Side-chain changes in a nanobody modelled against 5-carboxymethyl-2-hydroxymuconate Delta-isomerase

The target was 5-carboxymethyl-2-hydroxymuconate Delta-isomerase from Betaproteobacteria: MPHLIVEYSENLTQFDPSACLAAANVALVASGHFEEVDVKSRAHCISTFRIGEQPNGRAFVAARLFILSGRSLQIKQDLSLRILQTLQEQVPSGTGMATQISVEVVDIDRGCYAKVVVEG

The starting binder was a 120-residue nanobody, numbered sequentially along its chain: QVQLQESGGGLVQAGGSLRLSCAASGSTDNIRLTGWYRQAPGKQRELLASIIIYGNASYADSVKDRFTISRDNAKNTVYLQINSLKPEDTAVYYCNSIVLQSDGDYKFYWGQGTQVTVSS

Modelled complex:
Amino acid sequence: MPHLIVEYSENLTQFDPSACLAAANVALVASGHFEEVDVKSRAHCISTFRIGEQPNGRAFVAARLFILSGRSLQIKQDLSLRILQTLQEQVPSGTGMATQISVEVVDIDRGCYAKVVVEG
Amino acid sequence: QVQLQESGGGLVQAGGSLRLSCAASGSTDNIRLTGWYRQAPGKQRELLASIIIYGNASYADSVKDRFTISRDNAKNTVYLQINSLKPEDTAVYYCNSIVLQSDGDYKFYWGQGTQVTVSS
């Protein structure tokens, strides 16, 4: 733990998901709440989507950060804002595409989480 | 509405120091995170440091030994102390604030920037 999942609409043609994940991992490590090697992130390009009732001109980037339960609300708010800052930097403005960017922090039940490291 | 004004830039010799200021005015009570960025000609804008109003500061690895971000709540001002300056630190330095709106969304406000020029 943690896991960051970024979903983005495919009409964001100038969005670089690889650069976004690299920047997000740097921000998460810099937060001081995680071991560097434990931060895992991935992105999914979403080809089928709708935002409201219009078919065009609208886009989204939606991130979910999964963490083990037990952190304070203040720490979770800090993490969400740092990720939001990162995502905003990665989505170009002034392209004519109205983009909604959201972040949520999701607690994973510590009692139901299992992990092992397999040596390389 | 939040307005940000950077100051404190200028010409400095390598090895020198500057203190940059980001003064906020307007509806400043809802500022949640302020970051310092720089952009050199022909390069992408990069995040250097950020500070959450109720949390810790974070830094990019490239500057964490030389730069310090701090906040003076009485003056609604965020500072970036930039030490041991090198010619490659030459850039326009910007501040950006993430501000909670009454509808629950966030807006990003940018300053106009302050030039830092480091001579060899």
């Amino acid at each position: 733990m943690p896991h960051l999942i970024v979903e983005y609409s495919e009409n964001l043609t100038q969005f670089d998901p690889s650069a976004c994940l690299a920047a997000a991992n740097v921000a998460l490590v810099a937060s001081g709440h995680f071991e560097e090697v434990d931060v895992k992130s991935r992105a999914h390009c979403i080809s089928t989507f709708r935002i409201g009732e219009q078919p065009n001109g609208r886009a989204f980037v939606a991130a979910r950060l999964f963490i083990l339960s037990g952190r304070s609300l203040q720490i979770k708010q800090d993490l969400s804002l740092r990720i939001l800052q990162t995502l905003q930097e990665q989505v170009p403005s002034g392209t004519g595409m109205a983009t909604q960017i959201s972040v949520e922090v999701v607690d994973i039940d510590r009692g139901c989480y299992a992990k092992v490291v397999v040596e390389g | 509405q939040v307005q940000l004004q950077e100051s404190g830039g200028g010409l400095v010799q390598a090895g020198g120091s500057l203190r940059l200021s980001c003064a906020a005015s307007g509806s400043t009570d809802n500022i949640r995170l302020t970051g310092w960025y720089r952009q050199a000609p022909g390069k992408q804008r990069e995040l250097l440091a950020s500070i959450i109003i109720y949390g810790n500061a974070s830094y990019a690895d490239s500057v964490k030994d030389r730069f310090t971000i701090s906040r003076d709540n009485a003056k609604n001002t965020v500072y970036l102390q930039i030490n041991s300056l090198k010619p490659e630190d030459t850039a326009v330095y910007y501040c950006n604030s993430i501000v909670l709106q009454s509808d629950g969304d966030y807006k990003f406000y940018w300053g106009q920037g302050t030039q830092v020029t480091v001579s060899s």

The site lay mainly on a helical stretch of the target from Q74 to E89, where the hydrophobic L81 and L84 sat among charged and polar residues, with A30 nearby. The binder's three CDR loops covered much of this surface, while its framework residues Y37 and L47 reached target Q85, and Y37 also met target E89. Binding was never measured, and all structures and outcomes described here are computed predictions.

The first step was N56H, in CDR2, and the verdict was essentially unchanged predicted binding. The asparagine had only grazed target R82, whereas histidine formed hydrogen bonds to target D78 and R82, including a backbone bond with the latter. These added contacts brought no clear benefit, and the starting design was retained.

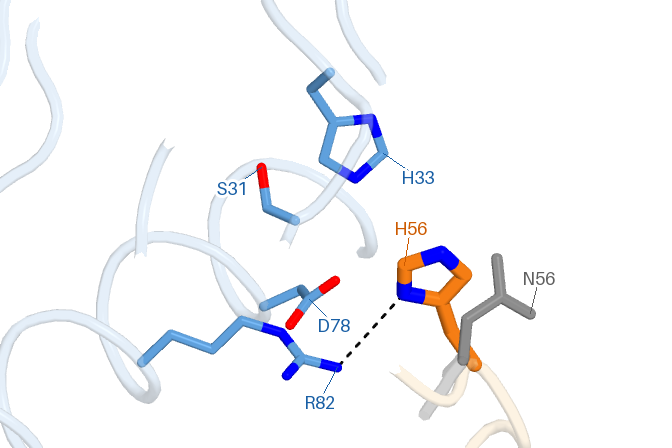
N56H, with the old side chain in gray, the new one in orange, and target S31, H33, D78 and R82 in blue. These views use one predicted model apiece and draw its polar contacts as dashes; the text follows the consensus of the predictions, so the two can differ.

S58D, also in CDR2, was classed as reducing predicted affinity. Serine had rested against target A30 and hydrogen-bonded to target R82; aspartate lay against both and made a salt bridge with the arginine. The charge pairing may not have repaid the cost of stripping water from a carboxylate.

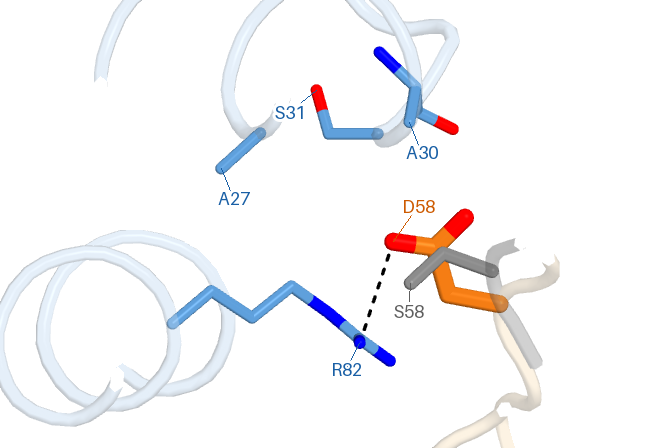
S58D beside target A27, A30, S31 and R82.

Introducing S50P into CDR2 sharply decreased the expected affinity. The serine had hydrogen-bonded to target R82, but the variant could not be placed reliably on the target. Proline lacks a hydroxyl and constrains the backbone, so it may have disturbed both that bond and the local fold.

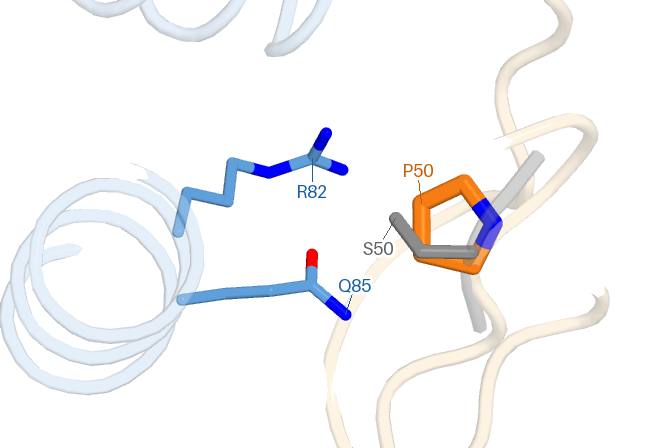
S50P with target R82 and Q85.

Against the best design so far, G35D in CDR1 was predicted to bind worse. Both residues made only marginal contact with target Q85. Binder I98 gained contact with target L81, while binder L47 lost its contact with target Q85. A charged side chain was perhaps hard to accommodate where glycine had needed no room.

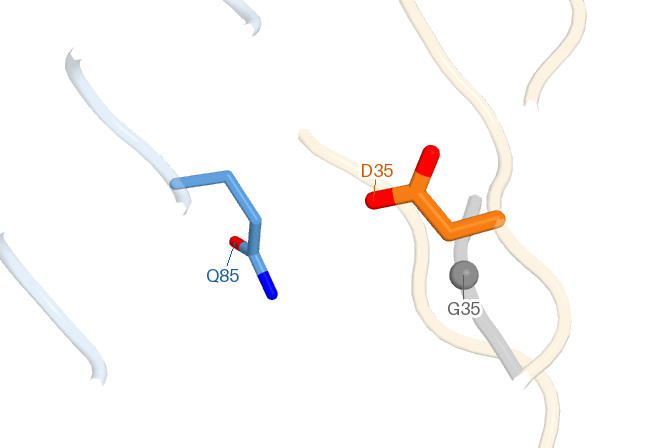
G35D near target Q85.

For F108L, in CDR3, the computed verdict was reduced binding. The phenylalanine ring had spanned target L84 and Q88, and leucine reached only Q88. Binder I98 picked up target L84, and binder Y37 switched its hydrogen bond from target Q85 to Q88, but these adjustments apparently could not replace the broad aromatic surface.

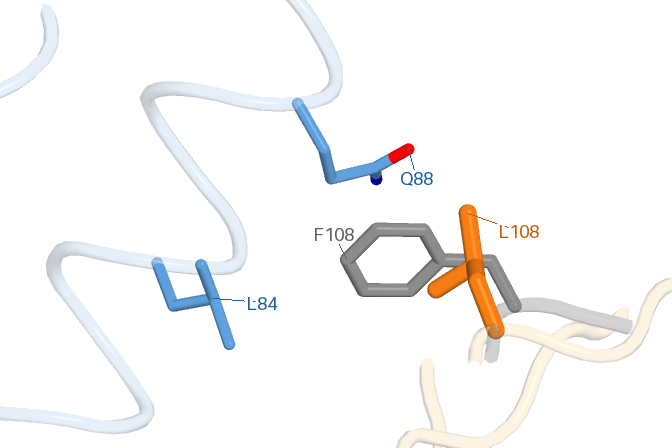
F108L with target L84 and Q88.

I98V, in the same loop, registered as affinity-reducing in the prediction. Isoleucine had lain against target Q85, whereas valine merely brushed target L81. Shortening the side chain by one carbon probably left this part of the interface loosely filled.

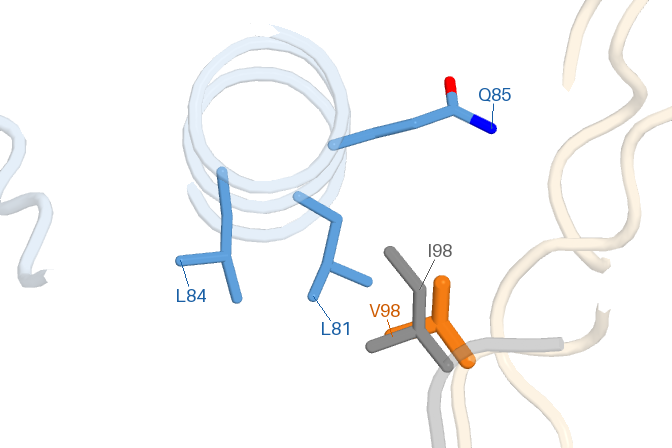
I98V beside target L81, L84 and Q85.

Introducing I52L into CDR2 left the modelled affinity about the same. Isoleucine had contacted target D78, and leucine extended this to L81 and R82, but binder S58 lost its hydrogen bond to target R82. Gain and loss may have cancelled, and the change was not kept.

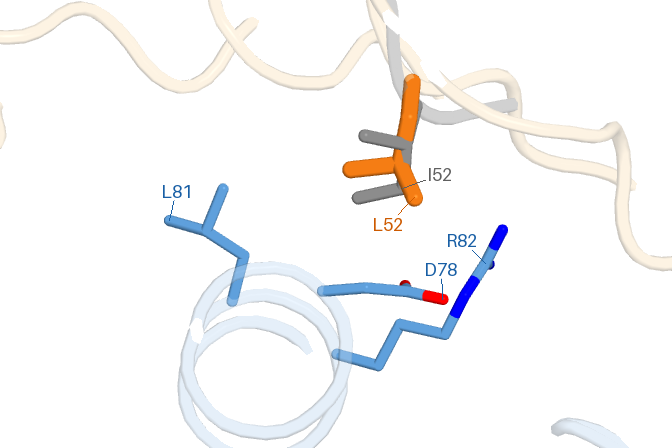
I52L with target D78, L81 and R82.

Compared with the best design so far, Y59W in CDR2 was expected to bind less well. Tyrosine had scarcely reached target A30, while tryptophan settled against target Q74. Target R82 gained a salt bridge with binder D61 and lost its hydrogen bond with binder S58. The exchange of partners suggested that the larger ring encouraged a different, less favorable seating.

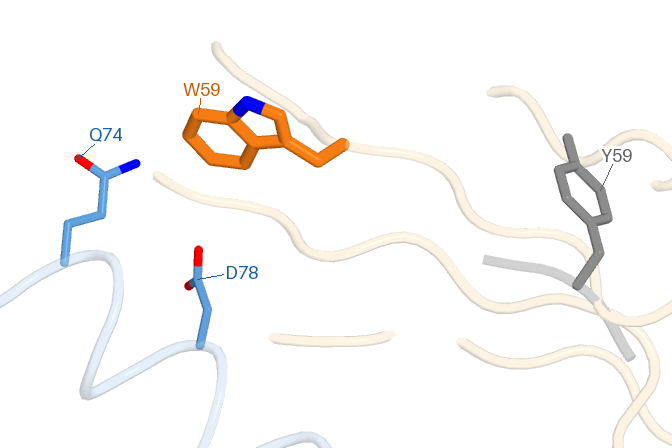
Y59W with target Q74 and D78, the old binder laid onto the new pose.

The verdict on L33V, in CDR1, was weaker predicted binding. Valine still contacted target L81, as leucine had, but binder I52 came away from target D78 while binder Y54 gained contact with target Q77. The shorter, beta-branched residue may have altered how the neighboring CDR2 sat on the helix.

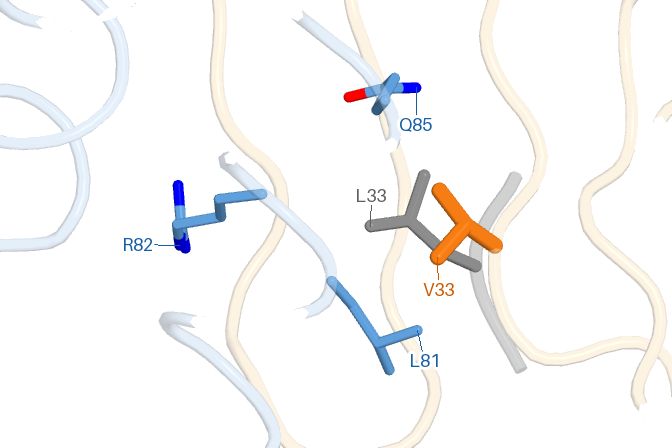
L33V beside target L81, R82 and Q85.

Y59F was classed as neutral for predicted affinity and was not carried forward. Removing the hydroxyl from this CDR2 residue turned a faint contact with target A30 into no persistent contact, which suggested that the group had contributed little.

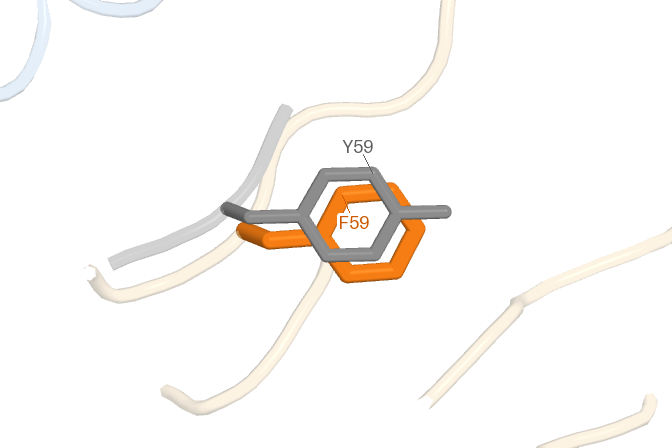
Y59F, with no target residue close enough to be drawn.

Placing L33M in the binder left its expected affinity roughly unchanged. Methionine kept leucine's contact with target L81 and also reached R82, though its flexibility may have offset the extra reach. The starting sequence remained the best design so far.

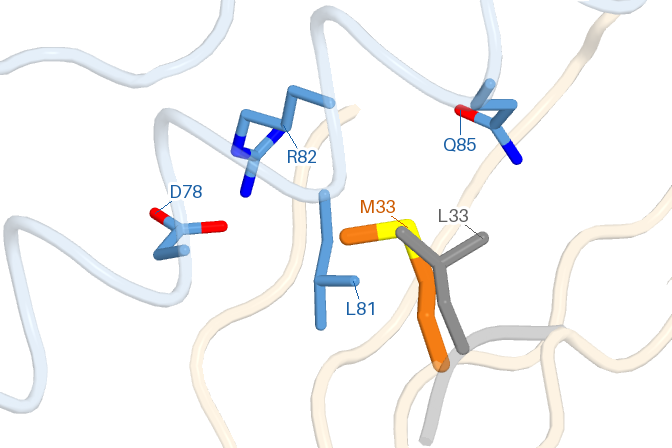
L33M with target D78, L81, R82 and Q85.

Relative to that design, L33W was predicted to bind better, and it was carried forward. Where leucine had met only target L81, tryptophan lay across D78, L81 and R82 and hydrogen-bonded to D78. Its rigid indole combines a wide nonpolar face with an NH donor, which plausibly suited this mixed patch better than leucine, valine or methionine.

The pose also shifted. Binder S50 gained a hydrogen bond to target D78, and binder L47 moved from target Q85 to R82. Target E89 lost its contacts with binder Y37 but formed a salt bridge with the binder's framework R45. Some of the benefit may therefore have come from the new seating.

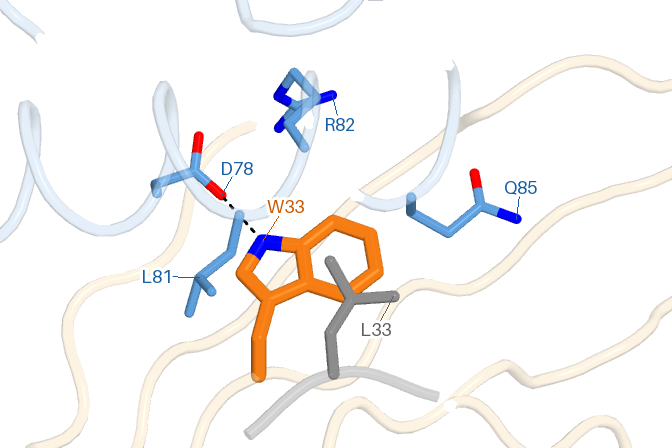
L33W with target D78, L81, R82 and Q85.

On this new background, the computed verdict on S50V was reduced binding. Serine had hydrogen-bonded to both target D78 and R82, whereas valine could only rest against R82. Among other rearrangements, binder S58 switched its hydrogen bond from target H33 to R82, and binder A60 lost its backbone bond to target A30. Together with the proline result, this pointed to a need for a small polar residue at binder position 50.

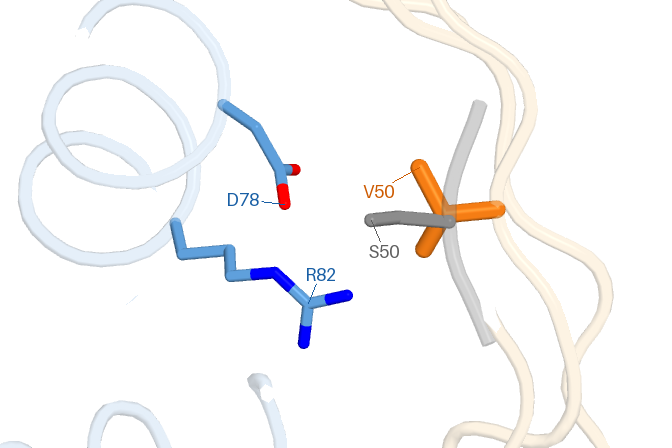
S50V beside target D78 and R82.

Y106I, in CDR3, was predicted to be strongly affinity-reducing. The tyrosine had covered target L81 and L84, and with isoleucine no dependable pose emerged. The ring was probably an important cover for these leucines, one that a smaller branched residue could not supply.

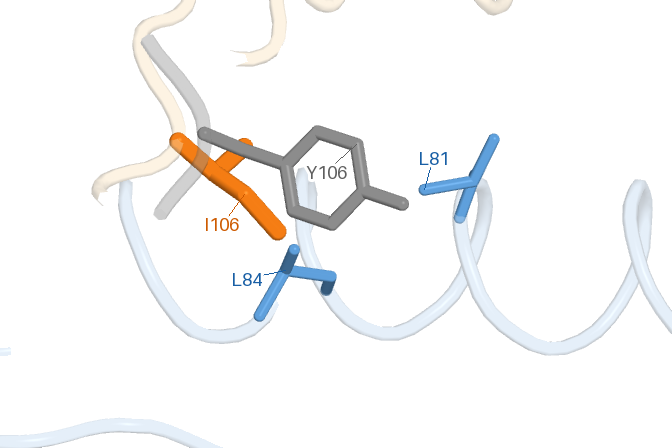
Y106I with target L81 and L84, the variant laid onto the earlier design's pose.

Introducing N96Q into CDR3 greatly decreased the modelled affinity. Little changed locally, as asparagine had grazed target Q85 and glutamine grazed Q85 and Q88. Binder W33, however, lost its hydrogen bond to target D78 and its packing against D78 and R82. The extra methylene may have nudged the binder enough to unseat the tryptophan.

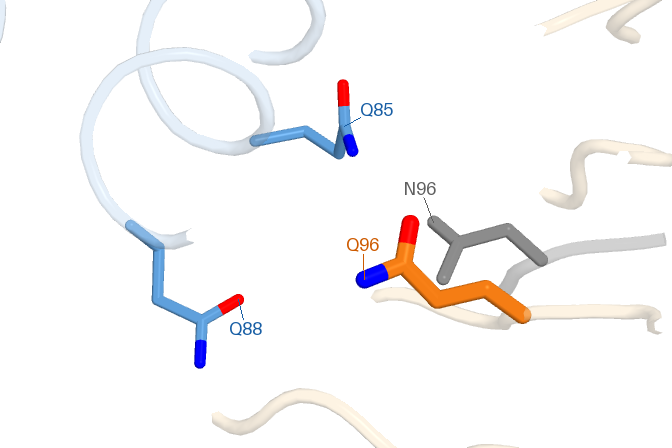
N96Q near target Q85 and Q88.

Against the best design so far, Y54G in CDR2 was predicted to bind better, and it was kept alongside L33W. Although the tyrosine had touched target Q74 in the starting design, it now had no stable contact, and glycine made none either. Binder L47 lost its contact with target R82. The contacts did not explain the gain; greater backbone freedom in the loop was one possibility.

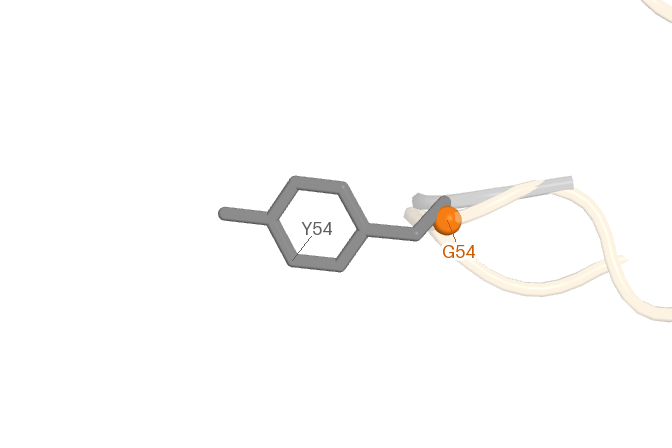
Y54G, with no target residue near enough to be shown.

The verdict on F108S was much weaker predicted binding. Phenylalanine had by now covered target L84, Q85 and Q88, while serine hardly reached Q88. Binder R45 also lost its salt bridge with target E89, and binder L47 its contact with target A30. As with leucine earlier, removing the ring appeared to deprive this end of the helix of a broad packing partner.

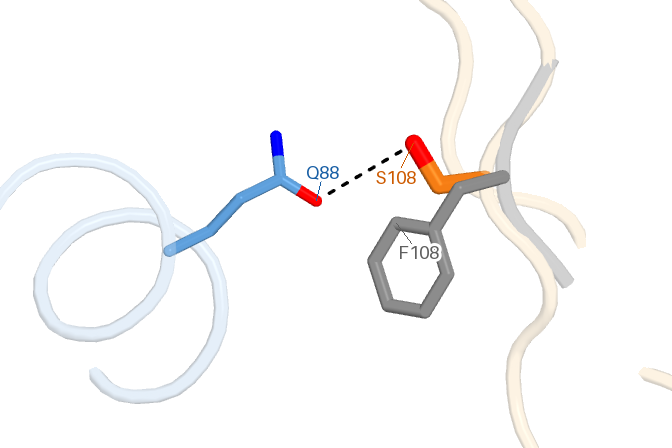
F108S with target Q88, the old binder laid onto the new pose.

N56H, tried again on the L33W + Y54G design, was classed as enhancing predicted affinity and was kept. Asparagine now lay against target Q74, and histidine contacted both Q74 and I75, its ring presumably offering more surface. In the first step the same change had faced target D78 and R82 to no clear effect, so its value seemed to depend on where the loop sat.

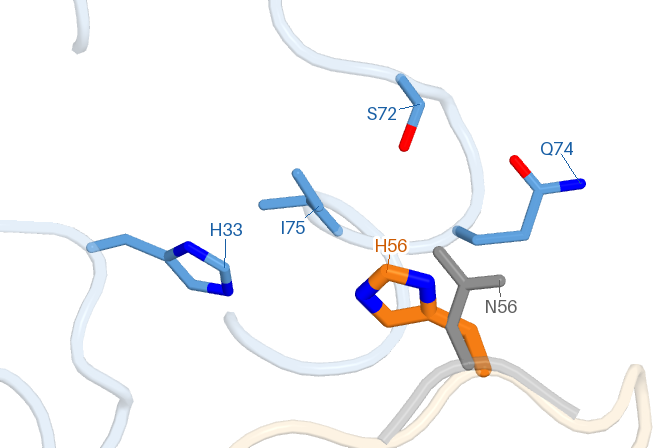
N56H beside target H33, S72, Q74 and I75.

The best design overall, L33W + Y54G + N56H, had a confidently modelled interface and was predicted to bind far better than the starting nanobody: QVQLQESGGGLVQAGGSLRLSCAASGSTDNIRWTGWYRQAPGKQRELLASIIIGGHASYADSVKDRFTISRDNAKNTVYLQINSLKPEDTAVYYCNSIVLQSDGDYKFYWGQGTQVTVSS

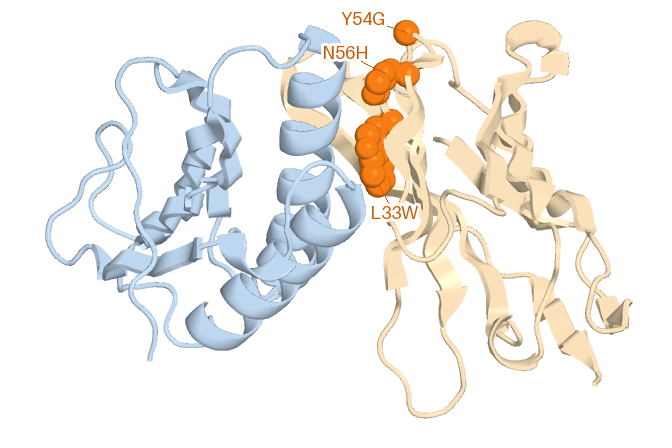
The final complex, with the target in pale blue, the binder in pale orange and the side chains that differ from the start as orange spheres.

Taken together, the predictions favored aromatic side chains along the target's helix: binder W33 across target D78, L81 and R82, binder Y106 over target L81 and L84, and binder F108 over target L84, Q85 and Q88. Binder I98 filled in against target L81 and Q85. In the final pose, the target's Q74 end was served by binder I52 and H56, with glycine preferred to tyrosine at binder position 54.

Polar contacts surrounded this core. The small hydroxyl side chain of binder S50 bridged target D78 and R82, the binder's Y37, R45 and W110 engaged target Q85 or E89, and binder S58 and A60 bonded to target H33 and A30, respectively. The predictions disfavored smaller residues at binder positions 33, 98, 106 and 108, proline or valine at 50, aspartate at 35 or 58, and added bulk at 59 or 96. They favored broad rings and well-placed neutral hydrogen bonds on this helix, while an added contact or salt bridge did not by itself ensure a better design.